Scientist: The target is a plasmid stabilization protein from Hyphomicrobiales: MRAVVFTHHARSDLRRIMRFIARRSRSKALAETFIAAALARCHRMAVRATEVGRPRPDLGPGYRSLPFGRYLIIHCYEPDRLVIVRILSAYLNADPNAIRAADDDPDDA

The starting binder is a nanobody, numbered sequentially along its chain: QVQLVESGGGLVQAGGSLRLSCAASGFTSRAIIMAWYRQAPGKEREWVAAIVMVDGTTKYADSVKGRFTISRDNAKNTVYLQMNSLKPEDTAVYYCYVLASGDYWGQGTQVTVSA

Predicted structure:
Amino acid sequence: MRAVVFTHHARSDLRRIMRFIARRSRSKALAETFIAAALARCHRMAVRATEVGRPRPDLGPGYRSLPFGRYLIIHCYEPDRLVIVRILSAYLNADPNAIRAADDDPDDA
Amino acid sequence: QVQLVESGGGLVQAGGSLRLSCAASGFTSRAIIMAWYRQAPGKEREWVAAIVMVDGTTKYADSVKGRFTISRDNAKNTVYLQMNSLKPEDTAVYYCYVLASGDYWGQGTQVTVSA
């Protein structure tokens, strides 16, 4: 089982996302709920037997992306850990397939 | 094209019950969170309840806790709000809110609770 590790940049991304959602939704509680759901998703990714997400050789070897809401969870699997590298707006990456429902984790059902 | 269809609003006496539903369609991805907000005349729109669609985790505003229950049907991207022990203070337009690849608002359904 892999530990989940967030880079400094990924932690900053999460703070920015929380502020954005709180402002747009006018609800700190809803923003906190979204952040908790994203963290839970990262932990589910870490306990799977298979590596999830679309390979991203354009970002470097070992990088993958997984859609979550309007965001992409950019991550790398290492032997003992799952590293969450960035959490970025999917629209900034301009990849329509990254936002499709078919990119959801198969174990979510 | 994203569509939100609310239903279940109406007129009810204080102490009564109503069940709201919101069906979301046209998404290319599964909704992450669905929620209900309400807006009384002359007041700001306020959050009422939310549910995380994948695992069913719920949250409620203090003013409705114990009286309202949010639930979901993931296969249909649909959320329900069971409203019990209704009070005149619950009179408002109730709006469905969906957080998915974007954020979307329904058109609202009127709930009127008479004394």
């Amino acid at each position: 089982m892999r530990a989940v590790v967030f880079t400094h940049h990924a932690r900053s991304d999460l703070r920015r996302i929380m502020r954005f959602i709180a402002r747009r939704s006018r609800s700190k509680a809803l923003a906190e709920t979204f952040i908790a759901a994203a963290l839970a998703r990262c932990h589910r990714m870490a306990v799977r037997a298979t590596e999830v997400g679309r390979p991203r050789p354009d970002l470097g070897p070992g990088y993958r992306s997984l859609p979550f809401g309007r965001y992409l969870i950019i991550h790398c699997y290492e032997p003992d850990r799952l590293v969450i590298v960035r959490i970025l707006s999917a629209y900034l990456n301009a990849d329509p397939n990254a936002i499709r429902a078919a990119d959801d984790d198969p174990d979510d059902a | 094209q994203v569509q939100l269809v609310e239903s279940g609003g109406g007129l009810v006496q204080a102490g009564g019950s109503l069940r709201l539903s919101c069906a979301a369609s046209g998404f290319t991805s599964r909704a992450i969170i669905m929620a209900w907000y309400r807006q009384a005349p002359g007041k700001e729109r306020e959050w009422v309840a939310a549910i995380v669609m994948v695992d069913g985790t719920t949250k409620y505003a203090d003013s409705v806790k114990g009286r309202f229950t949010i639930s979901r049907d993931n296969a249909k991207n649909t959320v329900y709000l069971q409203m019990n022990s209704l009070k005149p203070e619950d009179t408002a337009v109730y709006y469905c809110y969906v957080l998915a690849s974007g954020d979307y608002w329904g058109q609202g359904t009127q709930v009127t609770v008479s004394a």

Where do they meet?

Colleague: On a largely helical target surface, where hydrophobic I21, L30 and F34 lie near R24 and a loop bearing G69 and R70. The nanobody uses all three CDRs and some framework. Nothing here has been made or assayed; structures and binding effects alike are predictions.

Scientist: What does I33K do in CDR1?

Colleague: It underperforms badly in silico. The binder's I33 rests against target L30, T33 and F34, and the mutant has no reliable pose. Burying a charge there is probably costly.

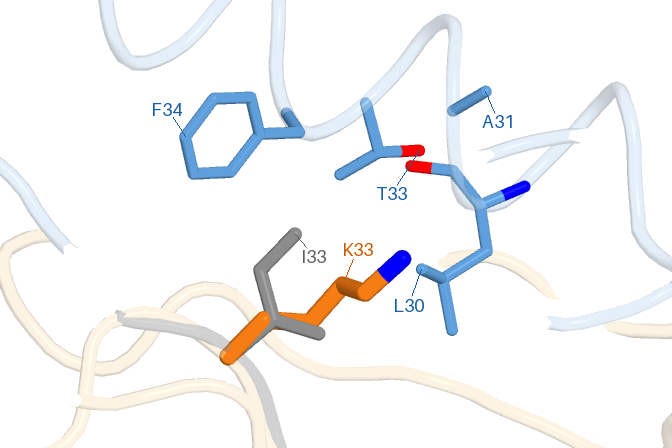
I33K beside target L30, T33 and F34, with the old side chain gray, the new one orange and target residues blue. Only one of the repeated predictions is pictured each time, with dashes for its possible hydrogen bonds; a bond that most other predictions lack is treated as absent in the text.

Scientist: And I32F together with L99V?

Colleague: That mutant also falls far short, with no dependable placement. Binder I32 normally touches target F34, F68 and G69, while L99 in CDR3 meets I21 and F34. Enlarging one and shortening the other may spoil the fit around F34, but their effects can't be separated.

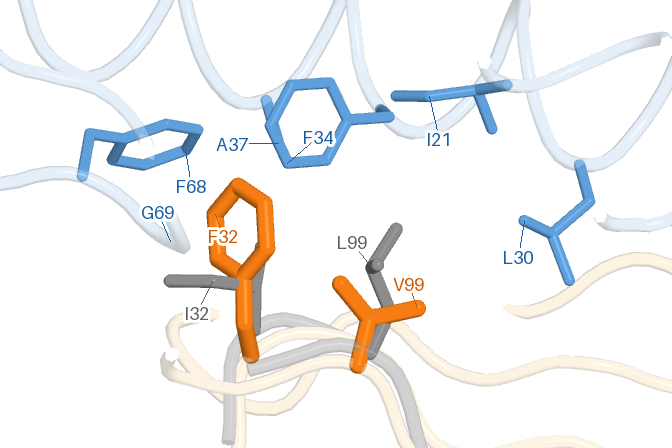
I32F and L99V near target I21, F34, F68 and G69.

Scientist: What about I32L?

Colleague: It underperforms in silico. Leucine keeps target F34 but trades F68 and G69 for R70 and Y71. The binder shifts, and its L99 loses F34. The two side chains are the same size, so branching seems to matter.

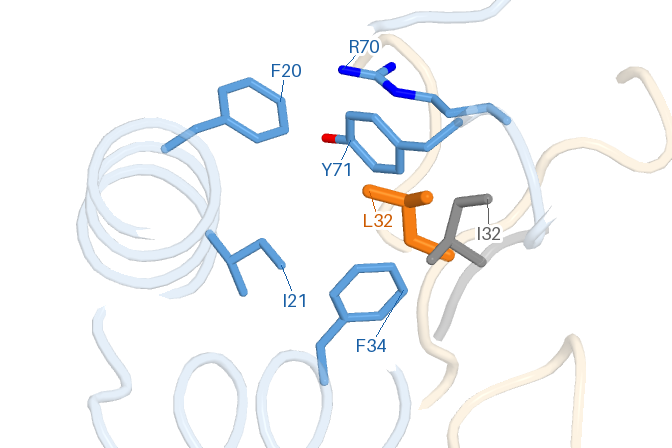
I32L with target F34, R70 and Y71.

Scientist: Suppose we take I33Y.

Colleague: The predicted loss is large, and no convincing pose emerges. Tyrosine may be too bulky and polar for isoleucine's place against target L30, T33 and F34.

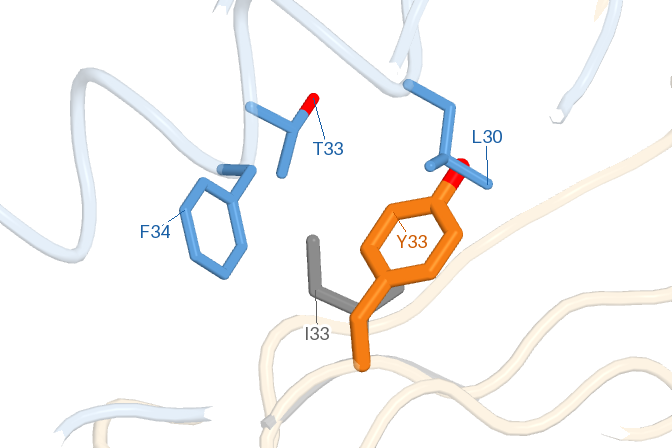
I33Y with target L30, T33 and F34.

Scientist: How does S101L fare in CDR3?

Colleague: It underperforms the baseline in silico. A backbone hydrogen bond to target Y91 gives way to leucine packing against R70. The binder moves and its I32 leaves target F68 and G69, a loss the new packing apparently doesn't repay.

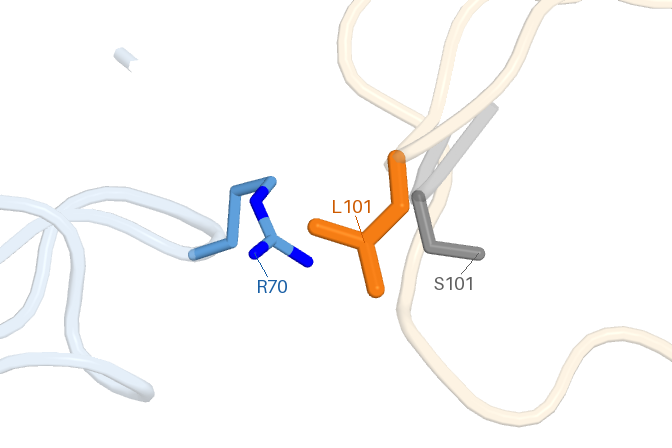
S101L beside target R70.

Scientist: And D103N, further along that loop?

Colleague: It underperforms by a wide margin in silico. The binder's aspartate forms a salt bridge with target R24, whereas the mutant finds no trustworthy pose. Asparagine has a similar shape, which points to the missing charge.

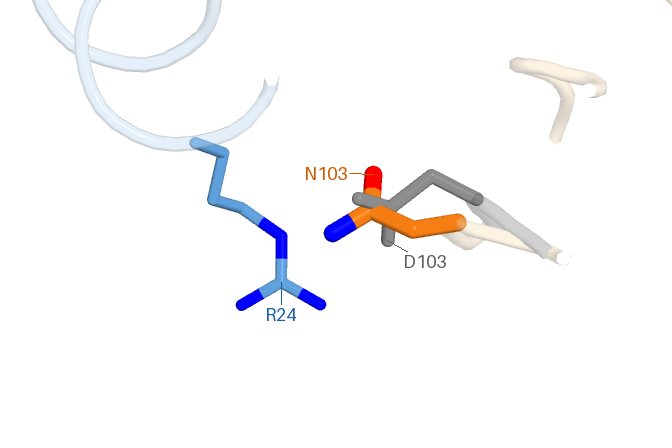
D103N beside target R24.

Scientist: What happens with Y97E?

Colleague: Predicted binding drops sharply, leaving the pose uncertain. Binder Y97, at the base of CDR3, lies against target S25 and L30. Glutamate removes the ring and would put a charge beside that leucine, both likely unfavorable.

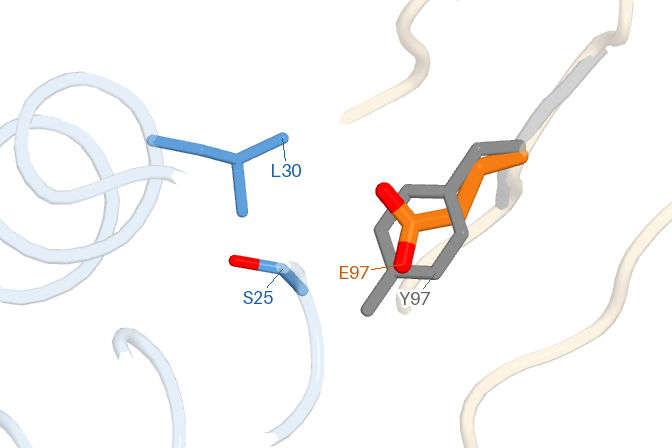
Y97E with target S25 and L30.

Scientist: How about I32V?

Colleague: It heavily underperforms in silico. Valine retains target F34 and G69 but no longer reaches F68. Isoleucine's extra carbon seems important, though one lost contact hardly explains so large a drop.

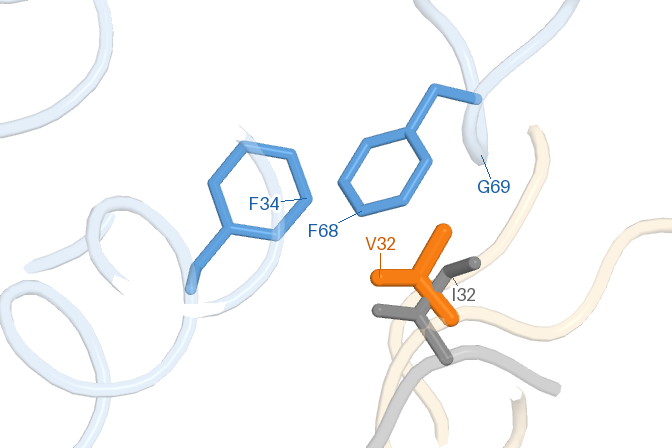
I32V with target F34, F68 and G69.

Scientist: What does A100L do in CDR3?

Colleague: It ties with the baseline in silico, and isn't kept. Alanine's backbone hydrogen bond to the target R70 backbone disappears, and leucine only grazes F20 and R70. In the shifted pose, binder S29 gains contacts with target R70 and Y91, perhaps offsetting the losses.

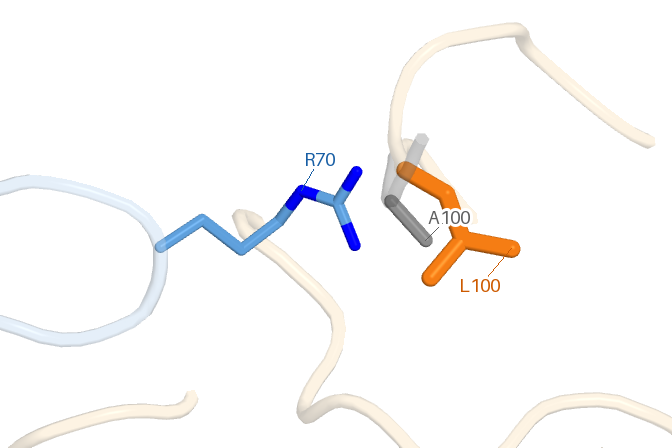
A100L beside target R70.

Scientist: And A35M, at the end of CDR1?

Colleague: It underperforms severely in silico. The binder's alanine just brushes target L30, and with methionine no credible pose is found. There may be too little room for a long side chain.

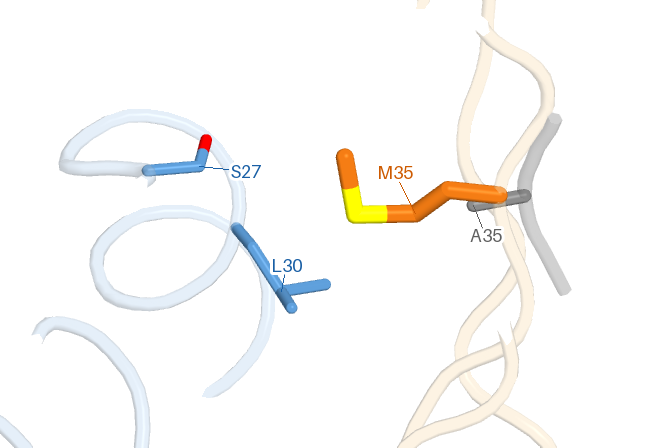
A35M near target S27 and L30.

Scientist: Suppose A100G and D103L come together.

Colleague: This mutant outperforms in silico and becomes the baseline. Glycine preserves the backbone bond to target R70. Leucine gives up the salt bridge but packs against target F20 and R24, a hydrophobic compensation that asparagine presumably couldn't offer. Binder L99 also reaches target L30. From this mutant alone, neither substitution can take the credit.

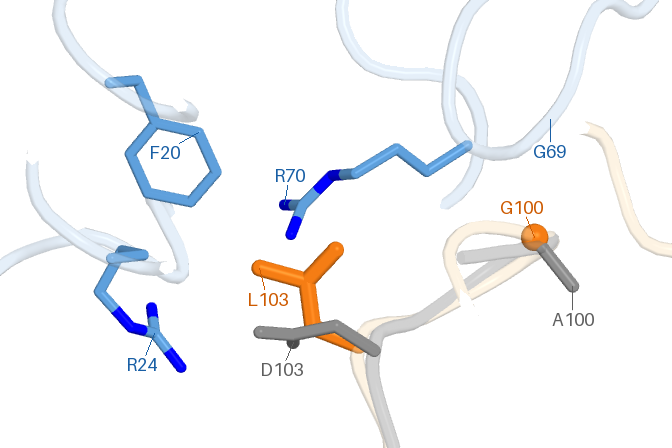
A100G and D103L with target F20, R24, G69 and R70.

Scientist: What about L103D on that baseline?

Colleague: It outperforms in silico and is carried forward. The restored aspartate exchanges leucine's packing for salt bridges to target R24 and R70, while binder R30 gains a hydrogen bond to the backbone of target D108. Only A100G now differs from the start, which isolates its benefit. Glycine's flexibility may help CDR3 settle against the target.

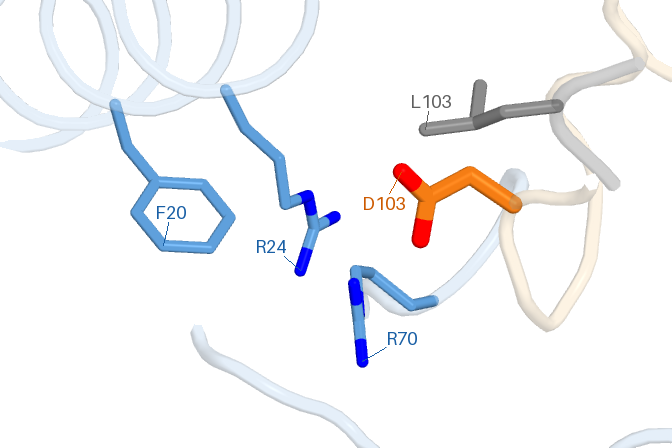
L103D with target F20, R24 and R70.

Scientist: How does R30Y do in CDR1?

Colleague: The mutant underperforms in silico. The binder's arginine loses its hold on target D108, and tyrosine merely skims R70 and Y91. The pose also moves, taking binder I32 off target F68 and G69, which may be the greater cost.

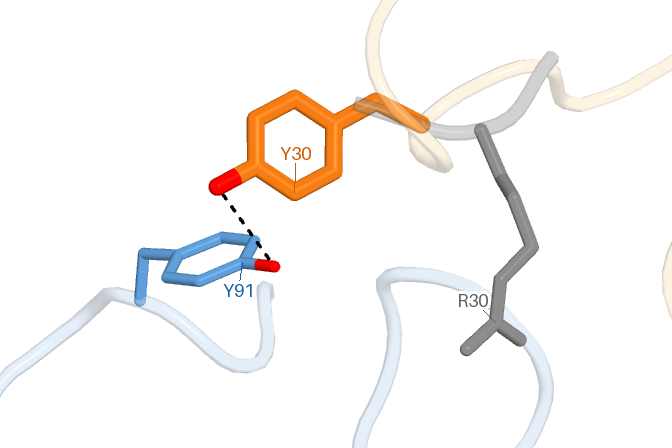
R30Y near target Y91.

Scientist: And I33Q?

Colleague: It falls far below the baseline in silico, without a settled pose. Glutamine is uncharged, yet it too seems a poor match for target L30, T33 and F34. Together with lysine and tyrosine, it suggests a need for compact, nonpolar packing.

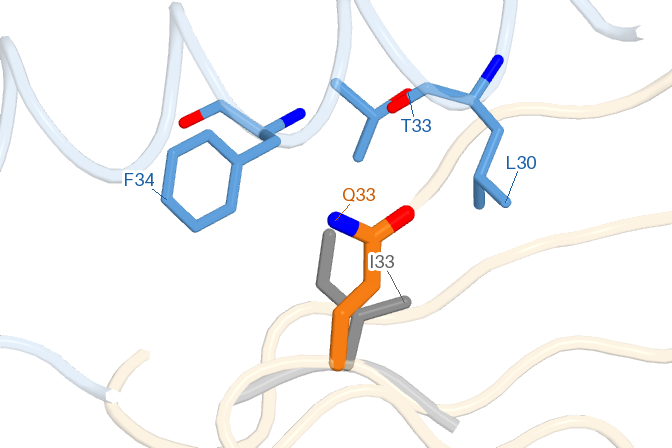
I33Q with target L30, T33 and F34.

Scientist: What does G100S give?

Colleague: Serine underperforms glycine in silico. The backbone bond to target R70 survives, and binder K59 even gains a salt bridge to target E32, although binder S29 loses target D103. These contacts don't clearly explain the result; reduced backbone freedom might.

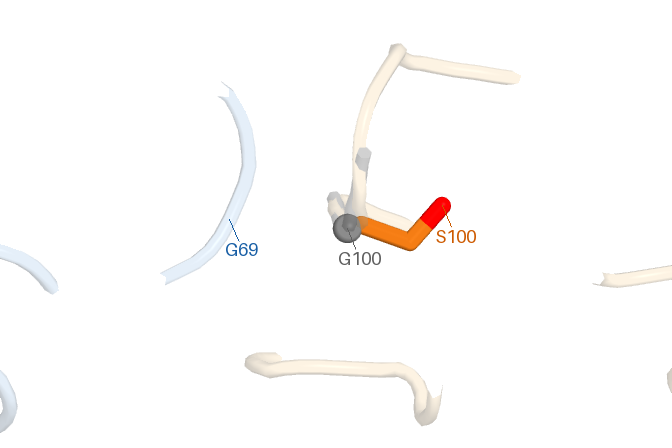
G100S beside target G69.

Scientist: And I32Y?

Colleague: In silico it underperforms greatly, and its placement is unreliable. The ring probably can't reproduce isoleucine's fit against target F34, F68 and G69.

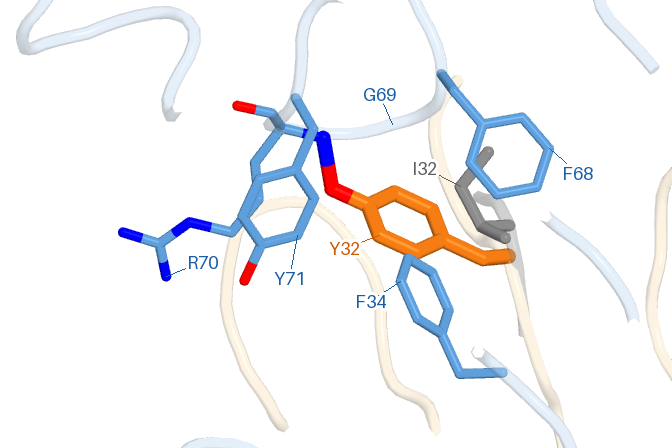
I32Y with target F34, F68, G69, R70 and Y71.

Scientist: What happens with V54D in CDR2?

Colleague: It outperforms in silico, giving a new baseline. Valine touches target D108, whereas aspartate forms salt bridges with R41 and R44, neighbors on one helical face. Binder S101 regains its bond to target Y91, while binder R30 lets go of D108. Pairing an acid with two arginines plausibly outweighs that loss.

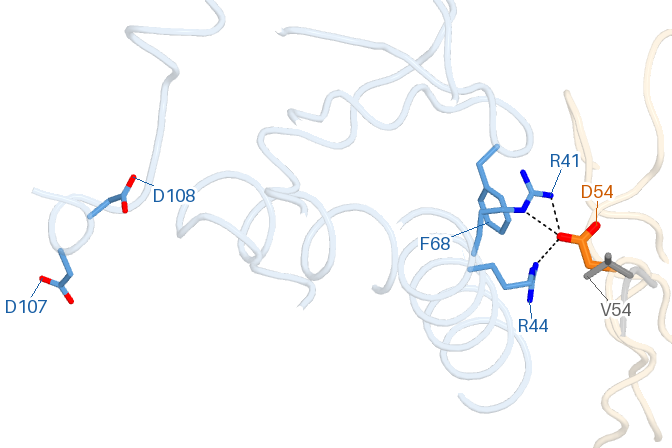
V54D with target R41, R44 and D108.

Scientist: And A50N with G102D?

Colleague: The pair comes out level in silico, so the baseline stays. In CDR2, slight contact with target L30 gives way to a hydrogen bond with T33. In CDR3, aspartate adds a salt bridge to target R24 where glycine has no stable contact. Binder Y37, however, loses its packing against target S25. The new bonds may only repay the cost of shedding water, or the substitutions may cancel.

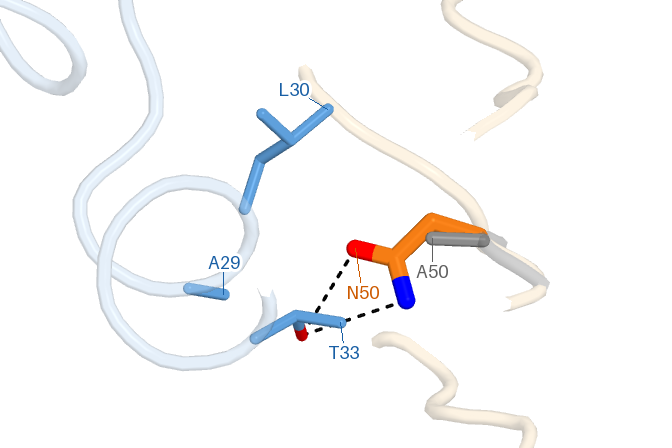
A50N near target A29, L30 and T33.

Scientist: Which design is best overall?

Colleague: The one carrying A100G and V54D, which far outperforms the start in silico and has a confidently predicted interface: QVQLVESGGGLVQAGGSLRLSCAASGFTSRAIIMAWYRQAPGKEREWVAAIVMDDGTTKYADSVKGRFTISRDNAKNTVYLQMNSLKPEDTAVYYCYVLGSGDYWGQGTQVTVSA

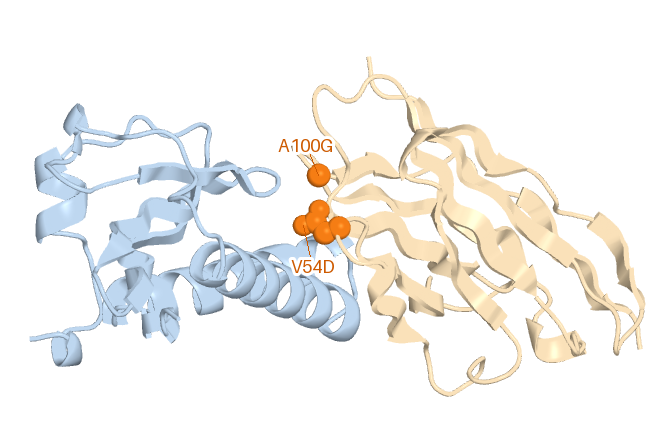
The final complex, with the target pale blue, the binder pale orange and side chains that differ from the start as orange spheres.

Scientist: So what does this target want from a binder?

Colleague: The predictions favor a closely fitted hydrophobic center: isoleucine at binder positions 32 and 33 against target F34, and the binder's Y97 against target L30. Binder L99 and framework Y37 and W47 add packing, though none is tested alone. Around that center, they favor aspartates at binder 54, facing target R41 and R44, and at 103, facing R24. Glycine at 100 and serine at 101 suit the backbone hydrogen bonds to target R70 and Y91.

They argue against reshaping either isoleucine, placing charged or polar groups in the center, or putting a long side chain at binder 35 or tyrosine at 30. Extra polar contacts do not by themselves guarantee better predicted binding.